# Fitting a minibinder to a cupin barrel

A serine flanked by two histidines sits in a loop of our target, a Cupin 2 conserved barrel domain protein. The site also includes neighboring loops and a helical stretch carrying a glutamate and an aspartate. All structures and outcomes here are computed rather than measured, with each effect judged by comparing modelled interfaces.

Target sequence: MEERYYDMKSLPSKEVAPGVKGKFAHSKEMTIAWWEIEKDALLKMHSHDHEQVVNVIEGTLQVIVGDRTWILTPGSVLVIPSGVPHEAKGVTSCRVIDAFYPVREDYKE

Starting binder sequence: NNQNGNGPLSPEERARIEARLEIIAVKVKALTKLLKALREAVDEGDEDAERRQKEVQAEIRALYAESHALWQRLAQ

The 76-residue binder presents two helices. Helix 1 reaches the target's Lys28, Glu29, Asp49 and Glu105. Helix 2 follows the target loop from Lys44 to His50, home of that serine, Ser47, and also meets target Glu105, Asp106 and Lys108. Each candidate edits the current lead, initially the starting binder, and is compared with it.

## H68E and W71Y

Problem: On helix 2, binder His68 grazes target His46, while binder Trp71 lies against target Met45, His46, Ser47 and Pro85 and hydrogen-bonds to Ser47. What do H68E and W71Y do?

Solution: The candidate ranks worse. It cannot be placed confidently on the target, so there are no contacts to tell us which edit is responsible.

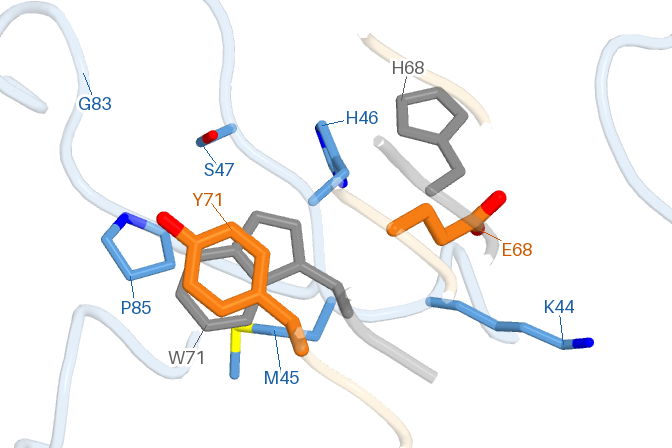
W71Y and H68E near target Met45, His46, Ser47 and Pro85, with old side chains gray, new ones orange and target residues blue. In every panel, a dashed line is a polar contact in that particular model; only those that persist from model to model count as bonds in the text.

## S67Q and W71Y

Problem: Binder Ser67, also on helix 2, just brushes target Ser47. What if S67Q lengthens it while W71Y shrinks the ring against target Pro85?

Solution: Predicted affinity is lower, and no reliable pose emerges. Glutamine may crowd the loop, but its effect cannot be separated from the tyrosine's.

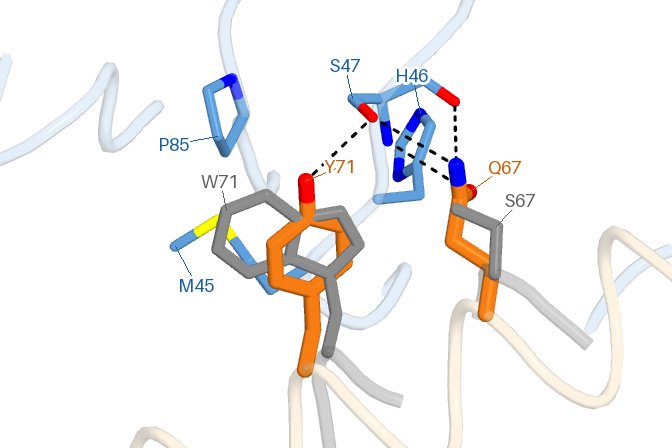
S67Q and W71Y beside target Met45, His46, Ser47 and Pro85.

## Q57Y and H68N

Problem: Binder Gln57 on helix 2 hydrogen-bonds to target Glu105, and binder His68 skims target His46. How do Q57Y and H68N fare?

Solution: The calculation disfavors the pair and leaves the binder's placement uncertain. A bulky ring may be a poor substitute for a flexible hydrogen-bond donor beside Glu105.

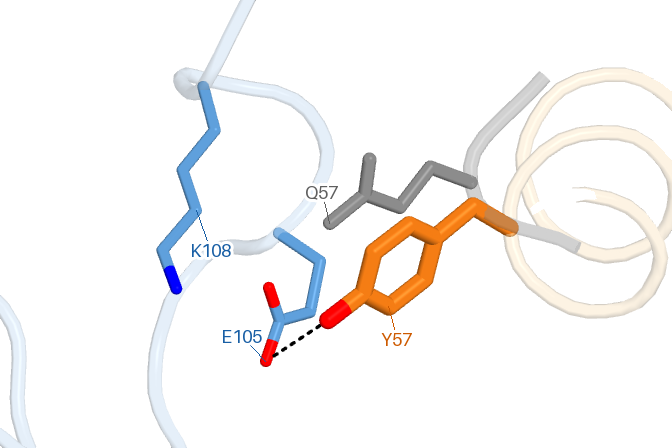
Q57Y with target Glu105 and Lys108.

## V28S, S67D and H68P

Problem: The binder's Val28 on helix 1 and Ser67 and His68 on helix 2 lightly touch target Asp49, Ser47 and His46, respectively. What follows from V28S, S67D and H68P?

Solution: This candidate is predicted to bind far better and becomes the current lead, carrying all three edits forward. Binder Asp67 nestles against target His46 and Ser47, hydrogen-bonding to both the backbone and side chain of the serine. Binder Pro68 rests on His46, binder Ser28 remains marginal, and binder Gln72 loses its packing against target Lys44.

A short carboxylate can accept several hydrogen bonds and plausibly pins the loop. Proline usually strains a helix, yet appears accommodated here. No edit can claim the gain alone.

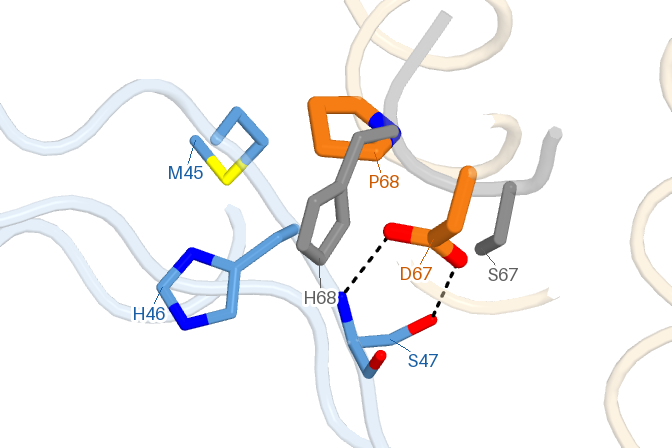
S67D and H68P alongside target Met45, His46 and Ser47.

## L35K, Q57E and Q72E

Problem: Binder Leu35 on helix 1 leans on target Glu105, to which binder Gln57 hydrogen-bonds. Binder Gln72 hardly reaches target Lys44. How are the charges of L35K, Q57E and Q72E received?

Solution: The result is far inferior by the score. Binder Lys35 forms a salt bridge with Glu105 but sits near the target's positive Lys108, while binder Glu57 faces negative Glu105 and binder Glu72 stays peripheral. Repulsion and the lost hydrogen bond probably outweigh the new bridge.

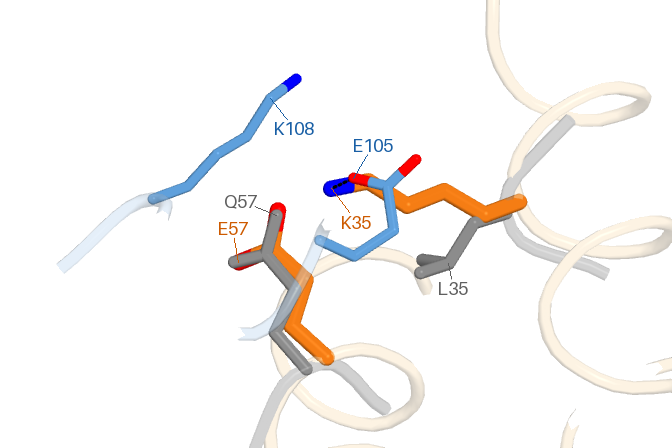
Q57E and L35K around target Glu105 and Lys108.

## K29Y, R39H and D43Q

Problem: On helix 1, binder Arg39 hydrogen-bonds to the backbone of target Lys28 and pairs with target Glu29. Binder Lys29 grazes target Asp49, and binder Asp43 has no steady partner. Where do K29Y, R39H and D43Q leave us?

Solution: With much lower predicted affinity and no dependable pose. Histidine, shorter and mostly neutral, probably cannot replace arginine's contacts, though the other edits may contribute.

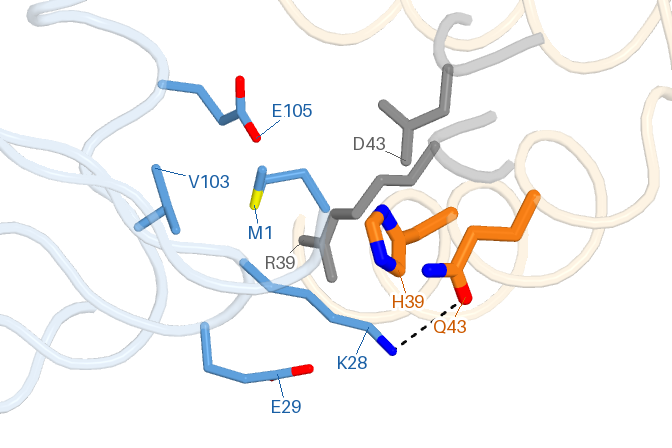
R39H and D43Q with target Lys28, Glu29, Val103 and Glu105.

## Q57R and I60L

Problem: Binder Gln57 still hydrogen-bonds to target Glu105, and a turn along helix 2, Ile60 brushes target Asp106. What should we expect of Q57R and I60L?

Solution: The candidate ranks better, and both edits enter the current lead. Binder Arg57 lies against target Glu105 and Lys108, making a salt bridge to the glutamate, and binder Leu60 settles onto Asp106. Charge pairing and closer packing together seem to outweigh the like charge of Lys108.

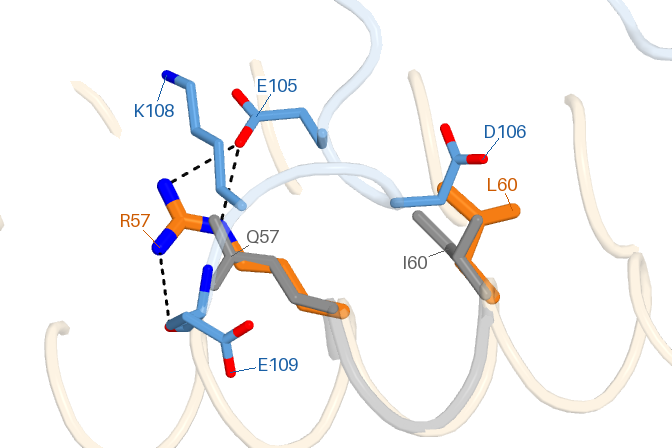
Q57R and I60L facing target Glu105, Asp106, Lys108 and Glu109.

## L35A and D43E

Problem: Binder Leu35 rests on target Glu105, whereas binder Asp43 makes no lasting contact. What happens when L35A trims one and D43E extends the other?

Solution: The calculation strongly disfavors them. Binder Ala35 still meets Glu105, but binder Arg39 moves its salt bridge from target Glu29 to Glu105, near Lys108, and binder Tyr64 loses its hydrogen bond to the backbone of target Asp49. These shifts do not clearly explain so large a drop.

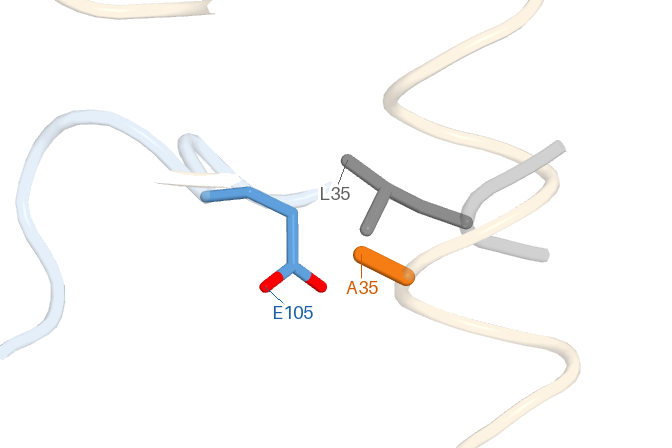
L35A next to target Glu105.

## R39P and R61P

Problem: Binder Arg39 holds target Lys28 and Glu29. On helix 2, Arg61 lies across target Asp106 and hydrogen-bonds to the Lys108 backbone. What comes of R39P and R61P?

Solution: The design is predicted to bind far worse, with no trustworthy placement. Proline offers neither charge nor hydrogen-bond donors, and may also distort the helices at these positions.

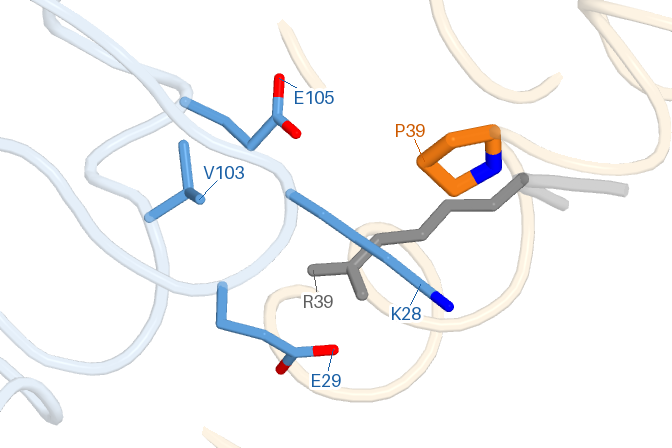
R39P near target Lys28, Glu29, Val103 and Glu105.

## R57D, R61Q and P68I

Problem: The binder's Arg57 pairs with target Glu105, its Arg61 meets target Asp106 and Lys108, and its Pro68 touches target His46. How do R57D, R61Q and P68I compare?

Solution: They rank worse. Binder Asp57 scarcely reaches the target's two acids, binder Gln61 bonds to the Asp106 backbone, and binder Ile68 contacts target Lys44. Contacts rearrange on helix 1 too, where Arg39 gives up its bonds to target Lys28 and Glu29. Removing positive charge opposite an acidic patch is a likely cost.

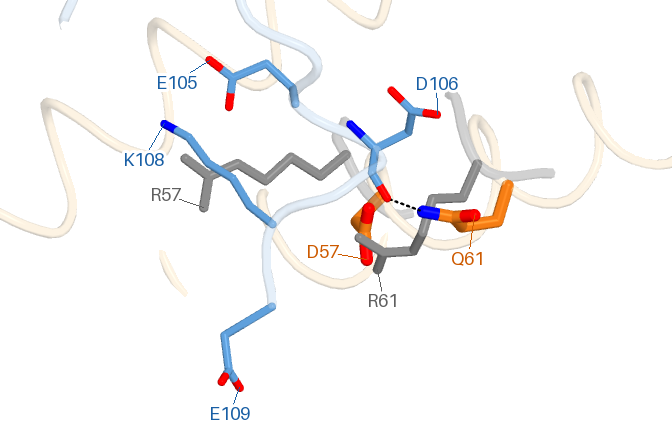
R57D and R61Q opposite target Glu105, Asp106, Lys108 and Glu109.

## Y64R, D67N and W71N

Problem: Binder Tyr64 on helix 2 fits against target His48, His50 and Asp106 and bonds to the Asp49 backbone. Binder Asp67 and Trp71 both hydrogen-bond to target Ser47. What is the effect of Y64R, D67N and W71N?

Solution: Predicted affinity is far lower, and the pose is unresolved. Losing two aromatic side chains and a carboxylate at once presumably strips away much of the surface that fits the loop.

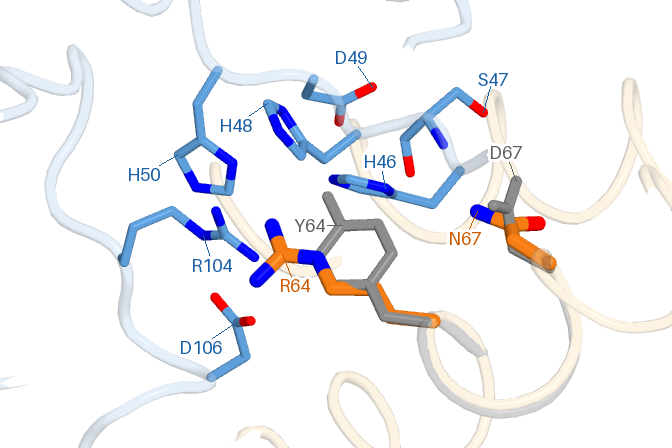
Y64R and D67N laid onto the earlier design's pose, with target His46 through His50, Arg104 and Asp106.

## R57I and R61H

Problem: Binder Arg57 and Arg61 together engage target Glu105, Asp106 and Lys108. Suppose R57I and R61H put a branched hydrocarbon and a ring there. Which way does the ranking go?

Solution: The candidate ranks much worse and finds no convincing pose. Neither replacement has arginine's reach or dependable charge, which this patch appears to prefer.

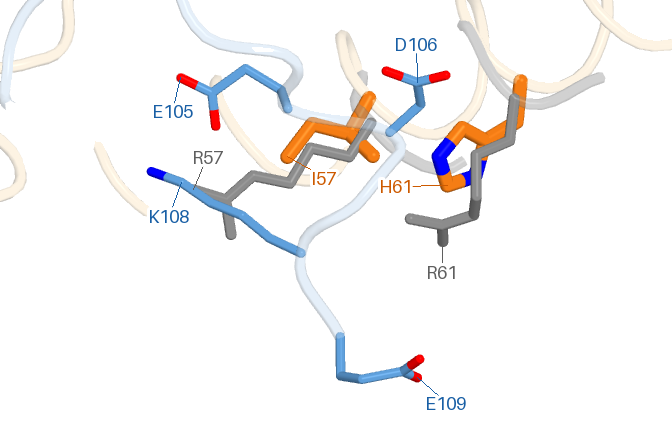
R57I and R61H beside target Glu105, Asp106, Lys108 and Glu109.

## L35A and W71Y

Problem: Binder Leu35 contacts target Glu105, and binder Trp71 covers target Met45, His46 and Pro85 while bonding to Serine's hydroxyl-bearing side chain at target Ser47. What do L35A and W71Y do together?

Solution: Predicted affinity is about the same, so the current lead stays. Binder Tyr71 supplies similar packing and the Ser47 bond, and binder Ala35 still touches Glu105, although some contacts elsewhere shift or lapse. In this setting, another aromatic hydrogen-bond donor seems able to stand in for tryptophan.

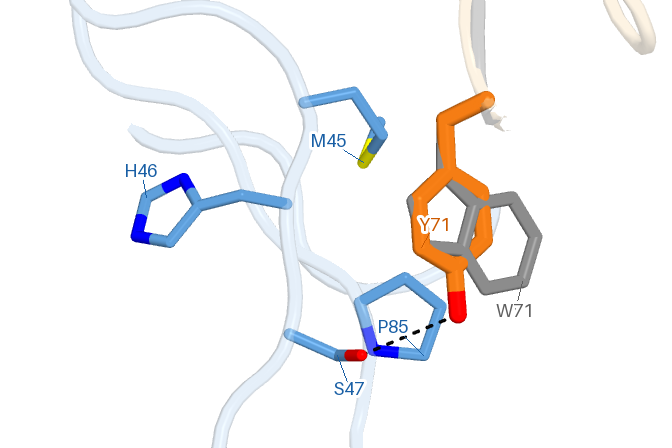
W71Y against target Met45, His46, Ser47 and Pro85.

## V42A and D43E

Problem: Neither Val42 nor Asp43, on the binder's helix 1, steadily touches the target. How does the calculation respond to V42A and D43E?

Solution: The candidate ranks roughly level and is not kept. The new side chains also lack steady partners, which may be why. Binder Arg39 trades target Glu29 for Glu105, suggesting that this switch need not be costly.

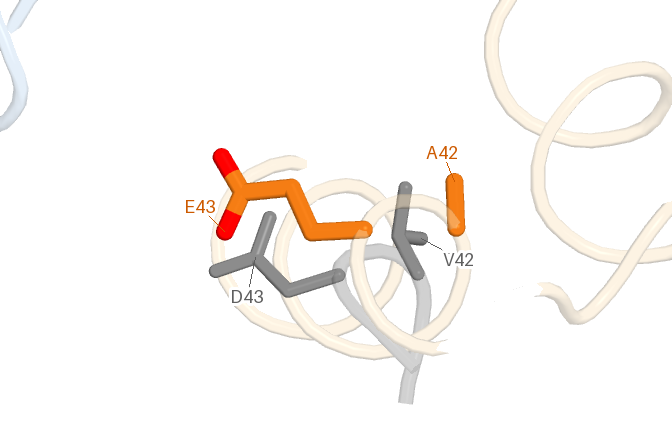
V42A and D43E, with no target residue close enough to draw.

## L35A and Q53L

Problem: Binder Leu35 sits against target Glu105, while Gln53 on helix 2 has no consistent contact. What about L35A with Q53L?

Solution: The calculation favors this pair, and both edits join the current lead. Binder Ala35 keeps its contact, binder Leu53 grazes Glu105, and binder Arg39 leaves target Glu29 to pack and pair with Glu105. Binder Leu60 loses its packing with target Asp106, and binder Tyr64 its bond to target Asp49.

Alanine may make room for the arginine, but similar switches accompany L35A in the far worse and level candidates above. Its partner edit apparently matters, in a way the contacts leave unexplained.

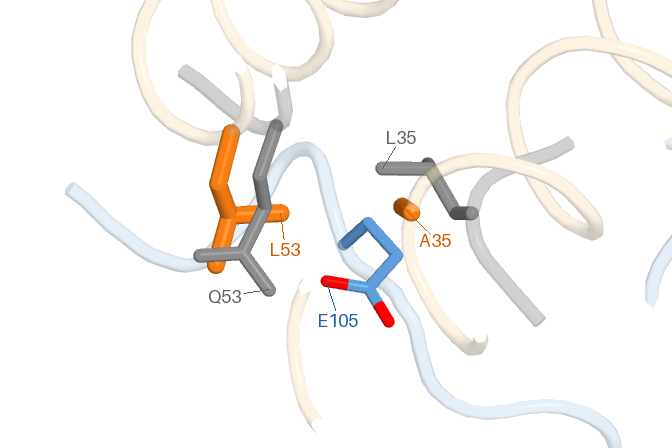
L35A and Q53L near target Glu105.

## R57M and D67R

Problem: Binder Arg57 pairs with target Glu105 and now also bonds to the Glu109 backbone, while binder Asp67 grips target Ser47. How do R57M and D67R perform?

Solution: They are far inferior by the score, and the pose is uncertain. Methionine cannot form the salt bridge and arginine cannot accept hydrogen bonds as aspartate does, so both regions may suffer.

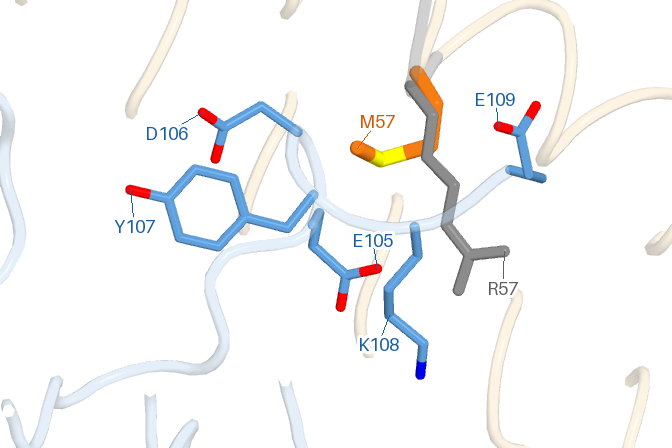
R57M laid onto the earlier design's pose, with target Glu105 through Glu109.

## D67R and W71Y

Problem: Binder Asp67 and Trp71 share contacts with target His46 and Ser47. What results from combining D67R with W71Y?

Solution: The candidate is predicted to bind far worse. Binder Tyr71 preserves the tryptophan's contacts. Binder Arg67 keeps a bond to the Ser47 backbone but loses the side-chain bond and the His46 packing, and binder Thr32 loses its packing with target Pro102. Since tyrosine is tolerated in an earlier candidate, D67R is the likelier cause, though it is not isolated.

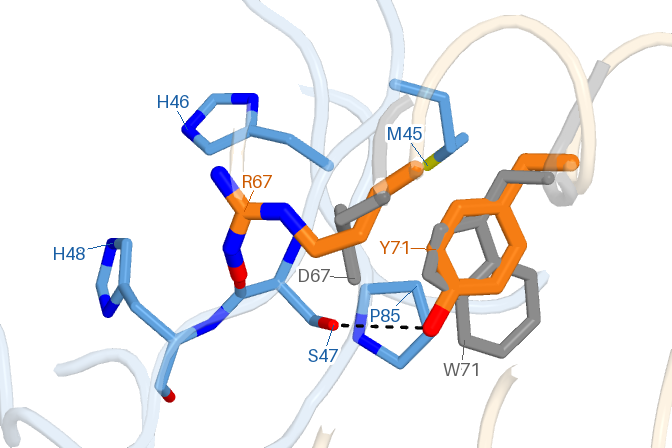
D67R and W71Y with target Met45 through His48 and Pro85.

## What this target wants

The best design overall comes from the L35A and Q53L candidate and also carries V28S, Q57R, I60L, S67D and H68P. It ranks far better than the start, with a confidently predicted interface.

Final binder sequence: NNQNGNGPLSPEERARIEARLEIIAVKSKALTKLAKALREAVDEGDEDAERRLKEVRAELRALYAEDPALWQRLAQ

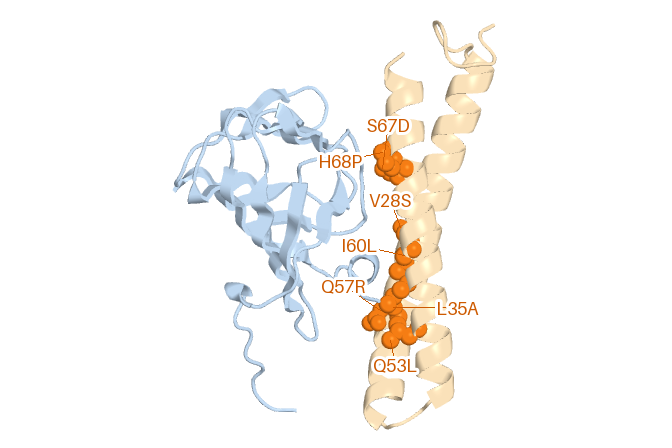
The final complex, with the target pale blue, the binder pale orange and side chains that differ from the start as orange spheres.

Along the target's histidine-rich loop, the predictions favor a short hydrogen-bond acceptor, binder Asp67, facing target Ser47. Aromatics flank it: binder Tyr64 against target His48 and His50, and binder Trp71, for which tyrosine can sometimes substitute, against target Met45 and Pro85. Compact binder Pro68 fits beside target His46.

Around target Glu105 and Asp106, they favor long, positive side chains, with binder Arg39, Arg57 and Arg61 also donating hydrogen bonds to the target backbone. Nonpolar binder Ala35, Leu53 and Leu60 lie around Glu105.

The predictions disfavor candidates with an acid at binder position 57, a long side chain at 67, replacements for those arginines, or the loss of both aromatics. Because the edits always come in groups, each preference is an inference that may depend on the surrounding residues.